Nanobody substitutions against a Maricaulaceae pyrophosphokinase

A tryptophan in a surface loop, followed directly by a proline, was the most distinctive feature of this site on 2-amino-4-hydroxy-6-hydroxymethyldihydropteridine pyrophosphokinase, a folate biosynthesis enzyme from Maricaulaceae. The binder was a nanobody of 115 residues, numbered sequentially along its chain. All structures and binding effects described here were computed, and none was measured.

Target sequence: MSIYIAFGSNQALGNIQPAGLLCEAARTLNASGVALRARSSLWRSPAWPDPQDPAYVNAVARVETAKAPAELLDCLHAIEAQLGRARAHRNAPRTLDLDIIDFDGLLSDGMPGPVLPHPRASQRAFVLLPLREIAPDWIHPATGQGIDRLVGALAPGDVAATKIIGPFGETR

Starting nanobody: EVQLVESGGGLVQTGDSLRLSCAASGSGFEFDAVAWFRQAPGKQRELVARVRIGEDPKYADFAKVRFTISRDTAKQTVYLQMSSLRPEDTAVYYCAVRLRFDGYWGQGTQVTVSS

Predicted starting complex, target first:
Amino acid sequence: MSIYIAFGSNQALGNIQPAGLLCEAARTLNASGVALRARSSLWRSPAWPDPQDPAYVNAVARVETAKAPAELLDCLHAIEAQLGRARAHRNAPRTLDLDIIDFDGLLSDGMPGPVLPHPRASQRAFVLLPLREIAPDWIHPATGQGIDRLVGALAPGDVAATKIIGPFGETR
Amino acid sequence: EVQLVESGGGLVQTGDSLRLSCAASGSGFEFDAVAWFRQAPGKQRELVARVRIGEDPKYADFAKVRFTISRDTAKQTVYLQMSSLRPEDTAVYYCAVRLRFDGYWGQGTQVTVSS
């Protein structure tokens, strides 16, 4: 059983581009007691709802931590705030999204804490493709379906539009 | 889970105005993007307007002059003000919102513009 986190960004923070934000998020996770043990490549996926908006950079990491699921979720939100909104303005855009995909195969309805596994991760090429890269034997904890079957069920256009763009850099 | 309910559609005549509303159910969401799409019979769904948090709205060319997207964050409601309506604006209009990685669609509201 393992813990998997999804990373996403399609907006810069000052001079830091989306790929750099993902790397900084990974560094901040390690410093916060959430050790990255494996990382996917960086992937690019189309923006939604308007595909003409800046594309997303996505990645998945396998992590180890002593944090419980609710504590991990709080940690992810704190990193998003640190790297996304320098001031807590409600109209400030998000520059970074971090989500828990799977936490040791636990099932939770989110009352309290995160919904586990993530309720829509298995429908997303930008989650499943990087997840398969680092966890080719992954089994969805609620449905028992393997990751190759889940990828095969995605819309072919979504898979075709989601592409590796480079390595996900290391953190110290 | 976010549910979106559109309202304000109907049958109107060329030159009329309509205001579409999209109410989001659920608690306290700060949507990263809100948008209106439309789909005419036999055509693909197309963007009408969208606004990302902290940015000015973007409009399709056919909408730039005649349509205005707005939002009321306190009421969790998105609006589309349509003026100078034409028969080619006849379509089902859909509200869409993005919350983090998640996209949500409304059920659609019919706008029919008679000549």

In the starting model, the target's Trp48 and Pro49 lay against the nanobody's framework and CDR residues. CDR3 reached toward the target's Asp97, Asp99 and Phe126, CDR1 faced its Arg85 and Arg94, and CDR2 met its Asp50 and Asp53. Each variant was made from the best design up to that point, called the parent sequence, and compared with it.

1. With F101Q in CDR3, the predicted affinity of the binder for the target rose. The binder's Phe101 had rested against the target's Gly8, Asp97, Asp99 and Phe126. Gln101 kept the contact with Phe126, added one with Tyr56 and formed hydrogen bonds to Ser45 and Asn58. An amide probably suited this partly polar pocket better than a ring unable to satisfy those groups. The variant became the parent sequence.

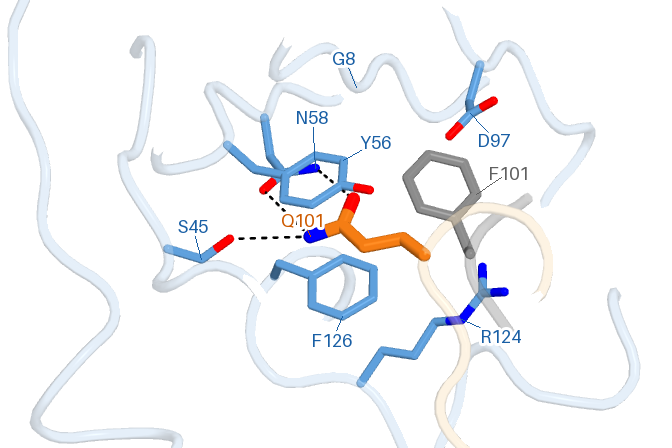
F101Q, with the old side chain in gray, the new one in orange and target residues, including Ser45, Tyr56, Asn58 and Phe126, in blue. In every panel, a dashed line is a polar contact in that particular model; the discussion ignores those that don't recur across predictions.

2. With Q101L introduced, the predicted affinity fell. Leucine touched the target's Tyr56, Asp97 and Phe126 but could not form the hydrogen bonds to Ser45 and Asn58. Since phenylalanine had also lacked them, those bonds were the likely source of glutamine's advantage, and Gln101 was retained.

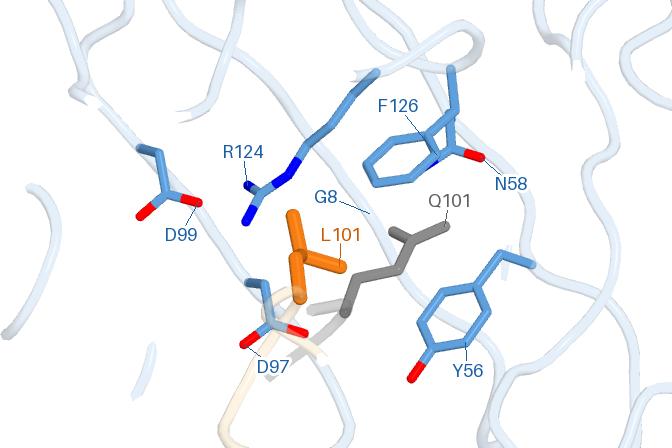
Q101L beside the target's Tyr56, Asn58, Asp97 and Phe126.

3. The computed verdict on R98K, in CDR3, was weaker binding. The binder's Arg98 had lain against the target's Trp48 and donated hydrogen bonds to that residue's backbone and to Tyr56. Lysine still touched Trp48 and bonded to Tyr56, but lost the backbone bond. The charge was unchanged, so the broad guanidinium group, able to bridge separate acceptors, appeared to matter.

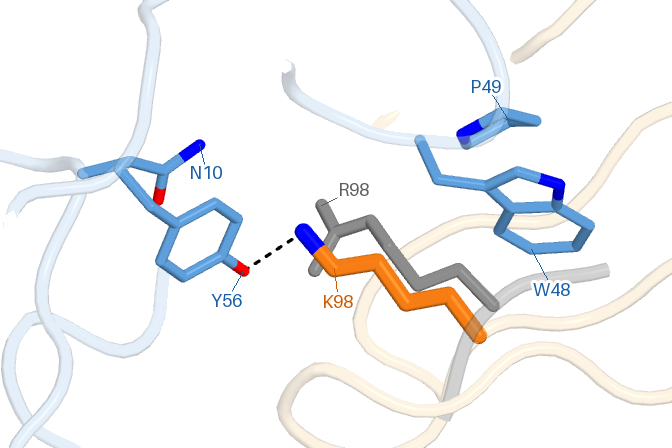
R98K near the target's Trp48, Pro49 and Tyr56.

4. The D32Y variant was predicted to bind less tightly than the parent sequence. In CDR1, Asp32 had formed a salt bridge with the target's Arg94, whereas tyrosine only leaned against it. The binder's Glu30 took up a salt bridge to Arg94 and its Glu55 gained a hydrogen bond to the target's Gln11, but these apparently did not make up for the lost aspartate.

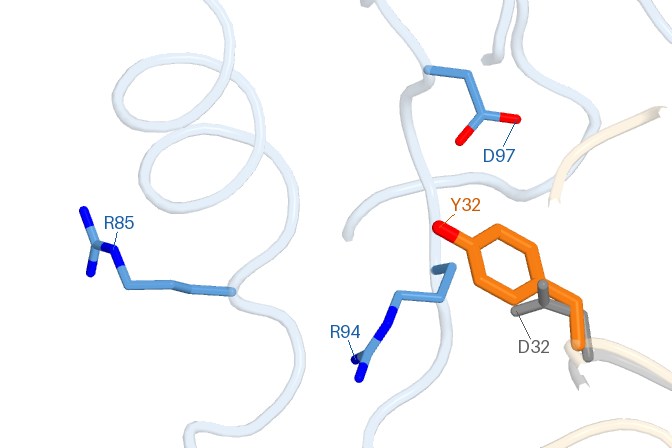
D32Y with the target's Arg85, Arg94 and Asp97.

5. With D102E in CDR3, the modelled affinity dropped. The binder's Asp102 had formed salt bridges with the target's Arg120 and Arg124. Glutamate touched these arginines but stayed paired only with Arg124. Its extra methylene probably carried the carboxylate beyond the position where it could be shared between them.

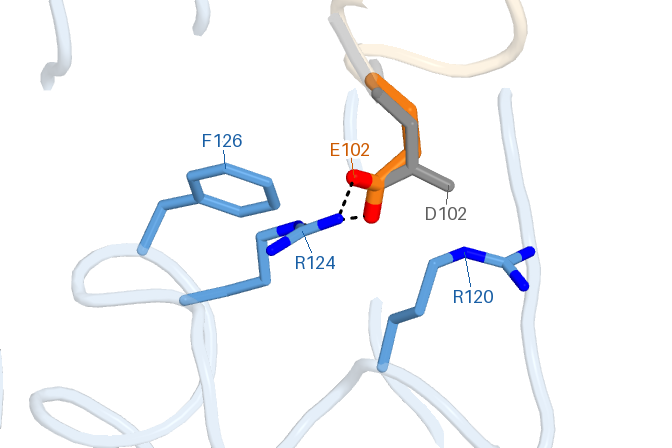
D102E alongside the target's Arg120, Arg124 and Phe126.

6. Once R100E was introduced in CDR3, the predicted affinity declined. The binder's Arg100 had formed salt bridges with the target's Glu80 and Asp99 and a hydrogen bond to the backbone of Leu98, despite lying close to the like-charged Arg94. Glutamate gave these up and paired with the target's Arg120 and Arg124 instead, while sitting near the negative charge of Asp99. The new pairs seemed a poor exchange for an arginine anchored in the acidic patch.

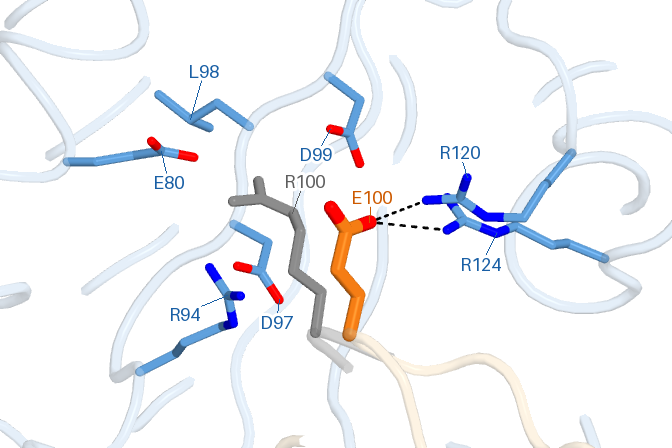
R100E among the target's Glu80, Leu98, Asp99, Arg120 and Arg124.

7. For R100L, the computed verdict was much weaker binding. Leucine touched the target's Arg94 and Asp97, and its backbone formed a hydrogen bond to Tyr56, but the links to Glu80, Asp99 and Leu98 were gone. Unlike glutamate, it made no replacement salt bridges, which may explain the larger loss. Arg100 stayed in the parent sequence.

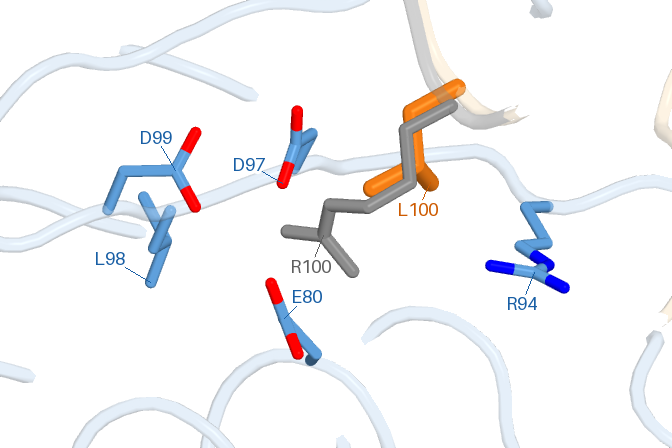
R100L with the target's Glu80, Arg94, Asp97, Leu98 and Asp99.

8. The K58R variant was predicted to bind about as tightly as the parent sequence. In CDR2, arginine reproduced lysine's salt bridge to the target's Asp50 and hydrogen bond to Gln52, and also rested against Gln52. Either basic side chain seemed adequate here, and the substitution was not carried forward.

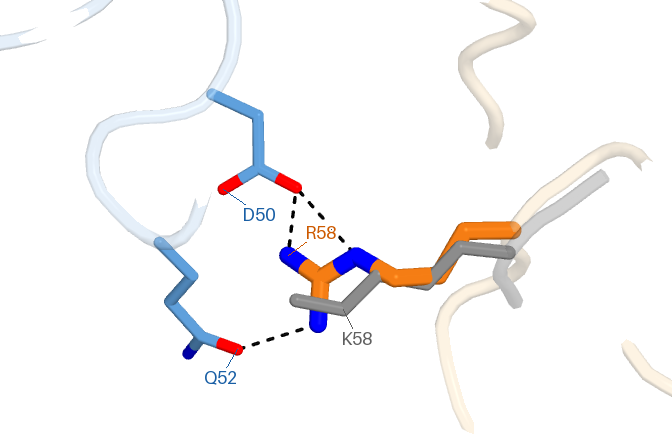
K58R next to the target's Asp50 and Gln52.

9. With V97M in CDR3, the predicted affinity stayed about where it was. Valine and methionine each only grazed the target's Trp48, so the longer side chain apparently had little to engage. The binder's Tyr104 gained contact with the target's Arg120 without a clear benefit, and Val97 was kept.

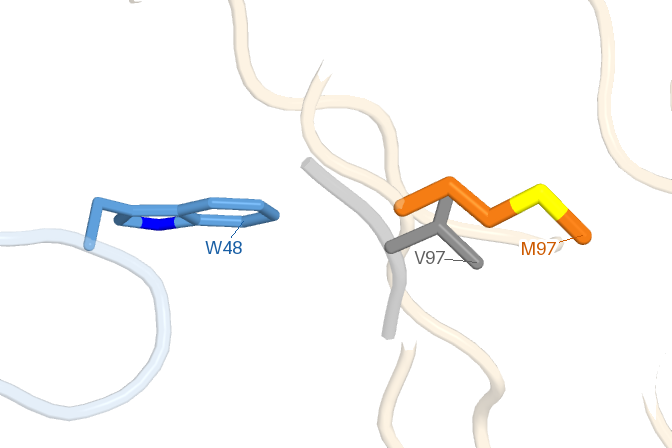
V97M and the target's Trp48.

10. With D32S introduced in CDR1, the modelled affinity went down. Serine lost aspartate's salt bridge to the target's Arg94 and made no lasting contact of its own, although the binder's Glu30 again paired with that arginine. Because a small replacement fared worse just as a large one had, the missing charge was a likelier cause than crowding.

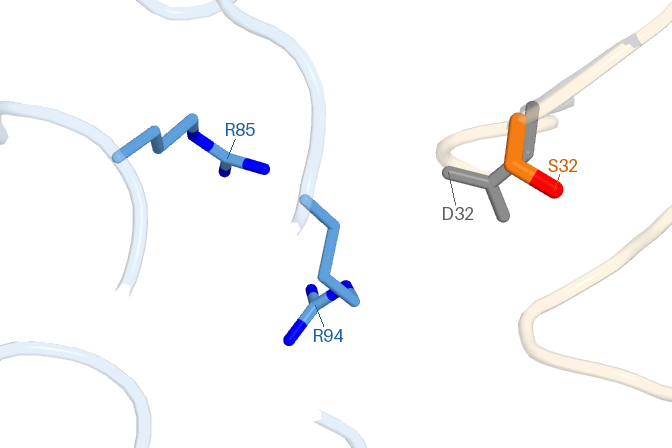
D32S near the target's Arg85 and Arg94.

11. The computed verdict on I53Y, in CDR2, was a loss of affinity. The binder's Ile53 had sat against the target's Asn91 and Pro93. Tyrosine kept Pro93 but traded Asn91 for His89 and Ala92, and the salt bridge from the binder's Asp32 to the target's Arg94 disappeared. The larger ring may have disturbed the fit of this target loop at the expense of that neighbouring pair.

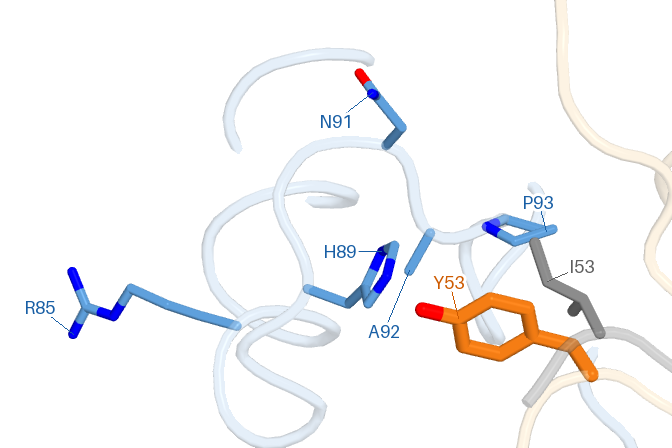
I53Y with the target's His89, Asn91, Ala92 and Pro93.

12. The R52L variant was expected to bind about as well as the parent sequence. In CDR2, Arg52 had touched the target's Asp53 and Pro54 and formed a salt bridge with Asp53, while leucine merely touched Asp53. The bridge may have been dispensable because the binder's Arg50 also paired with that aspartate. With no predicted gain, Arg52 was retained.

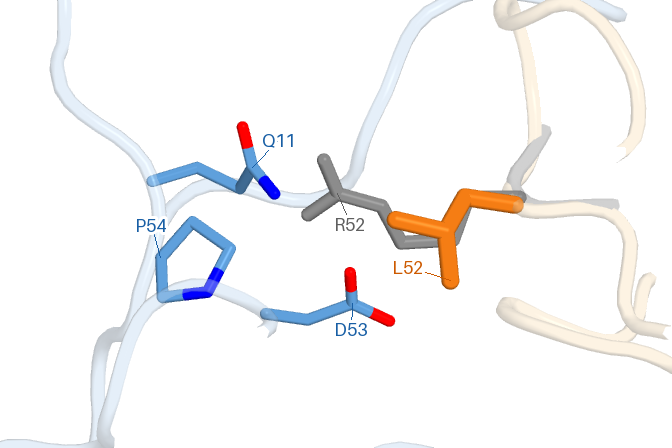
R52L beside the target's Gln11, Asp53 and Pro54.

13. With D32F in CDR1, the predicted affinity fell sharply. Phenylalanine lay against the target's Arg94 in place of aspartate's salt bridge, and the binder's Arg100 lost its packing against Arg94. The binder's Glu30 did not supply a substitute bridge as it had with tyrosine and serine, which could account for the steeper fall.

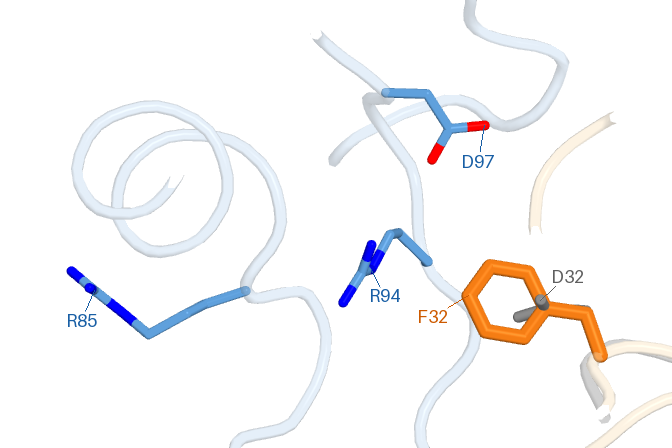
D32F facing the target's Arg85, Arg94 and Asp97.

14. With G103Q introduced in CDR3, the predicted affinity increased. Glycine had scarcely reached the target's Trp48, whereas glutamine settled against it. The binder's Ala33 and Arg50 also gained contact with the target's Pro49. The added side chain probably completed the enclosure of this loop, and the variant, which still carried Gln101, became the parent sequence.

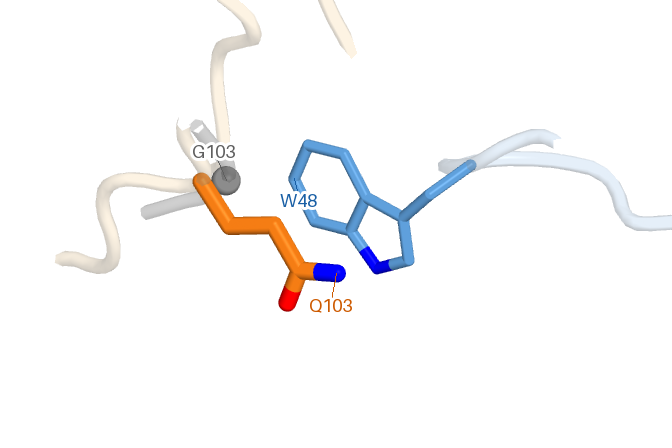
G103Q and the target's Trp48.

15. For D32R in CDR1, the computed verdict was poorer binding. In the updated parent sequence, Asp32 formed salt bridges with the target's Arg85 and Arg94. Arginine lost these and placed a positive charge beside Arg94. It found a salt bridge to the target's Asp97, and the binder's Glu30 paired with Arg94, but these apparently fell short of what aspartate provided. Asp32 was kept.

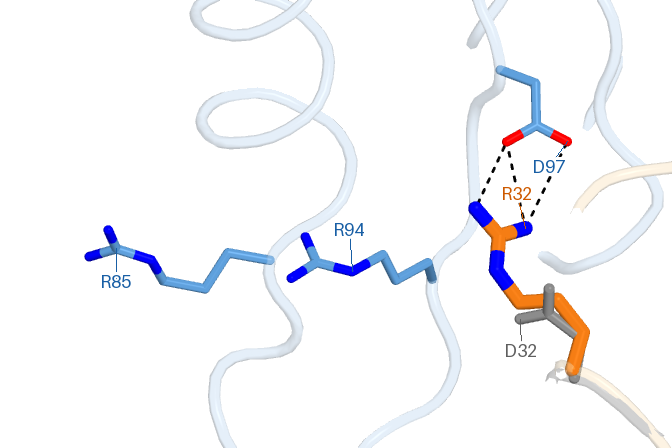
D32R among the target's Arg85, Arg94 and Asp97.

The best design overall was F101Q/G103Q. It was predicted to bind far better than the starting nanobody, and its interface was modelled with confidence.

Final sequence: EVQLVESGGGLVQTGDSLRLSCAASGSGFEFDAVAWFRQAPGKQRELVARVRIGEDPKYADFAKVRFTISRDTAKQTVYLQMSSLRPEDTAVYYCAVRLRQDQYWGQGTQVTVSS

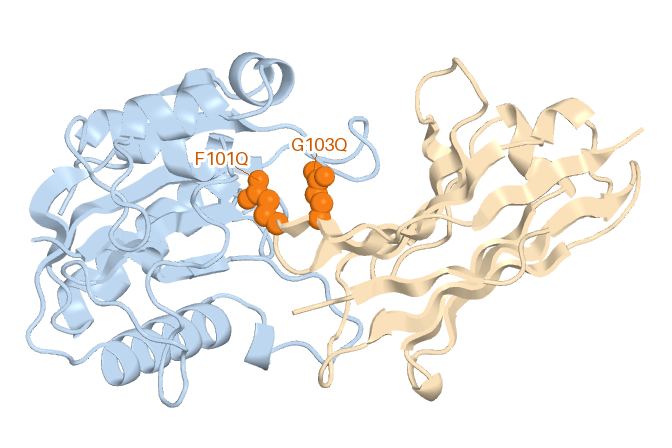
The whole final complex, with the target in pale blue, the binder in pale orange and the side chains that differ from the start as orange spheres.

The predictions favored a binder that enclosed the target's Trp48 and Pro49 and matched the polar groups nearby. Around that loop, they favored Gln103 over glycine and Arg98 over lysine, with the binder's Phe37 and Trp105 providing further packing. At binder position 101, an amide able to bond to the target's Ser45 and Asn58 was preferred to a hydrophobic side chain. The favored charge pairs placed the binder's Arg100 against the target's Glu80, Asp97 and Asp99, its Asp32 against Arg85 and Arg94, and its Asp102 against Arg120 and Arg124. The models argued against removing or reversing the charge at binder positions 32 and 100, especially with a purely hydrophobic residue, against lengthening the acid at 102, and against a bulky aromatic in place of Ile53. Binder positions 52, 58 and 97 tolerated the substitutions tried, with no predicted gain.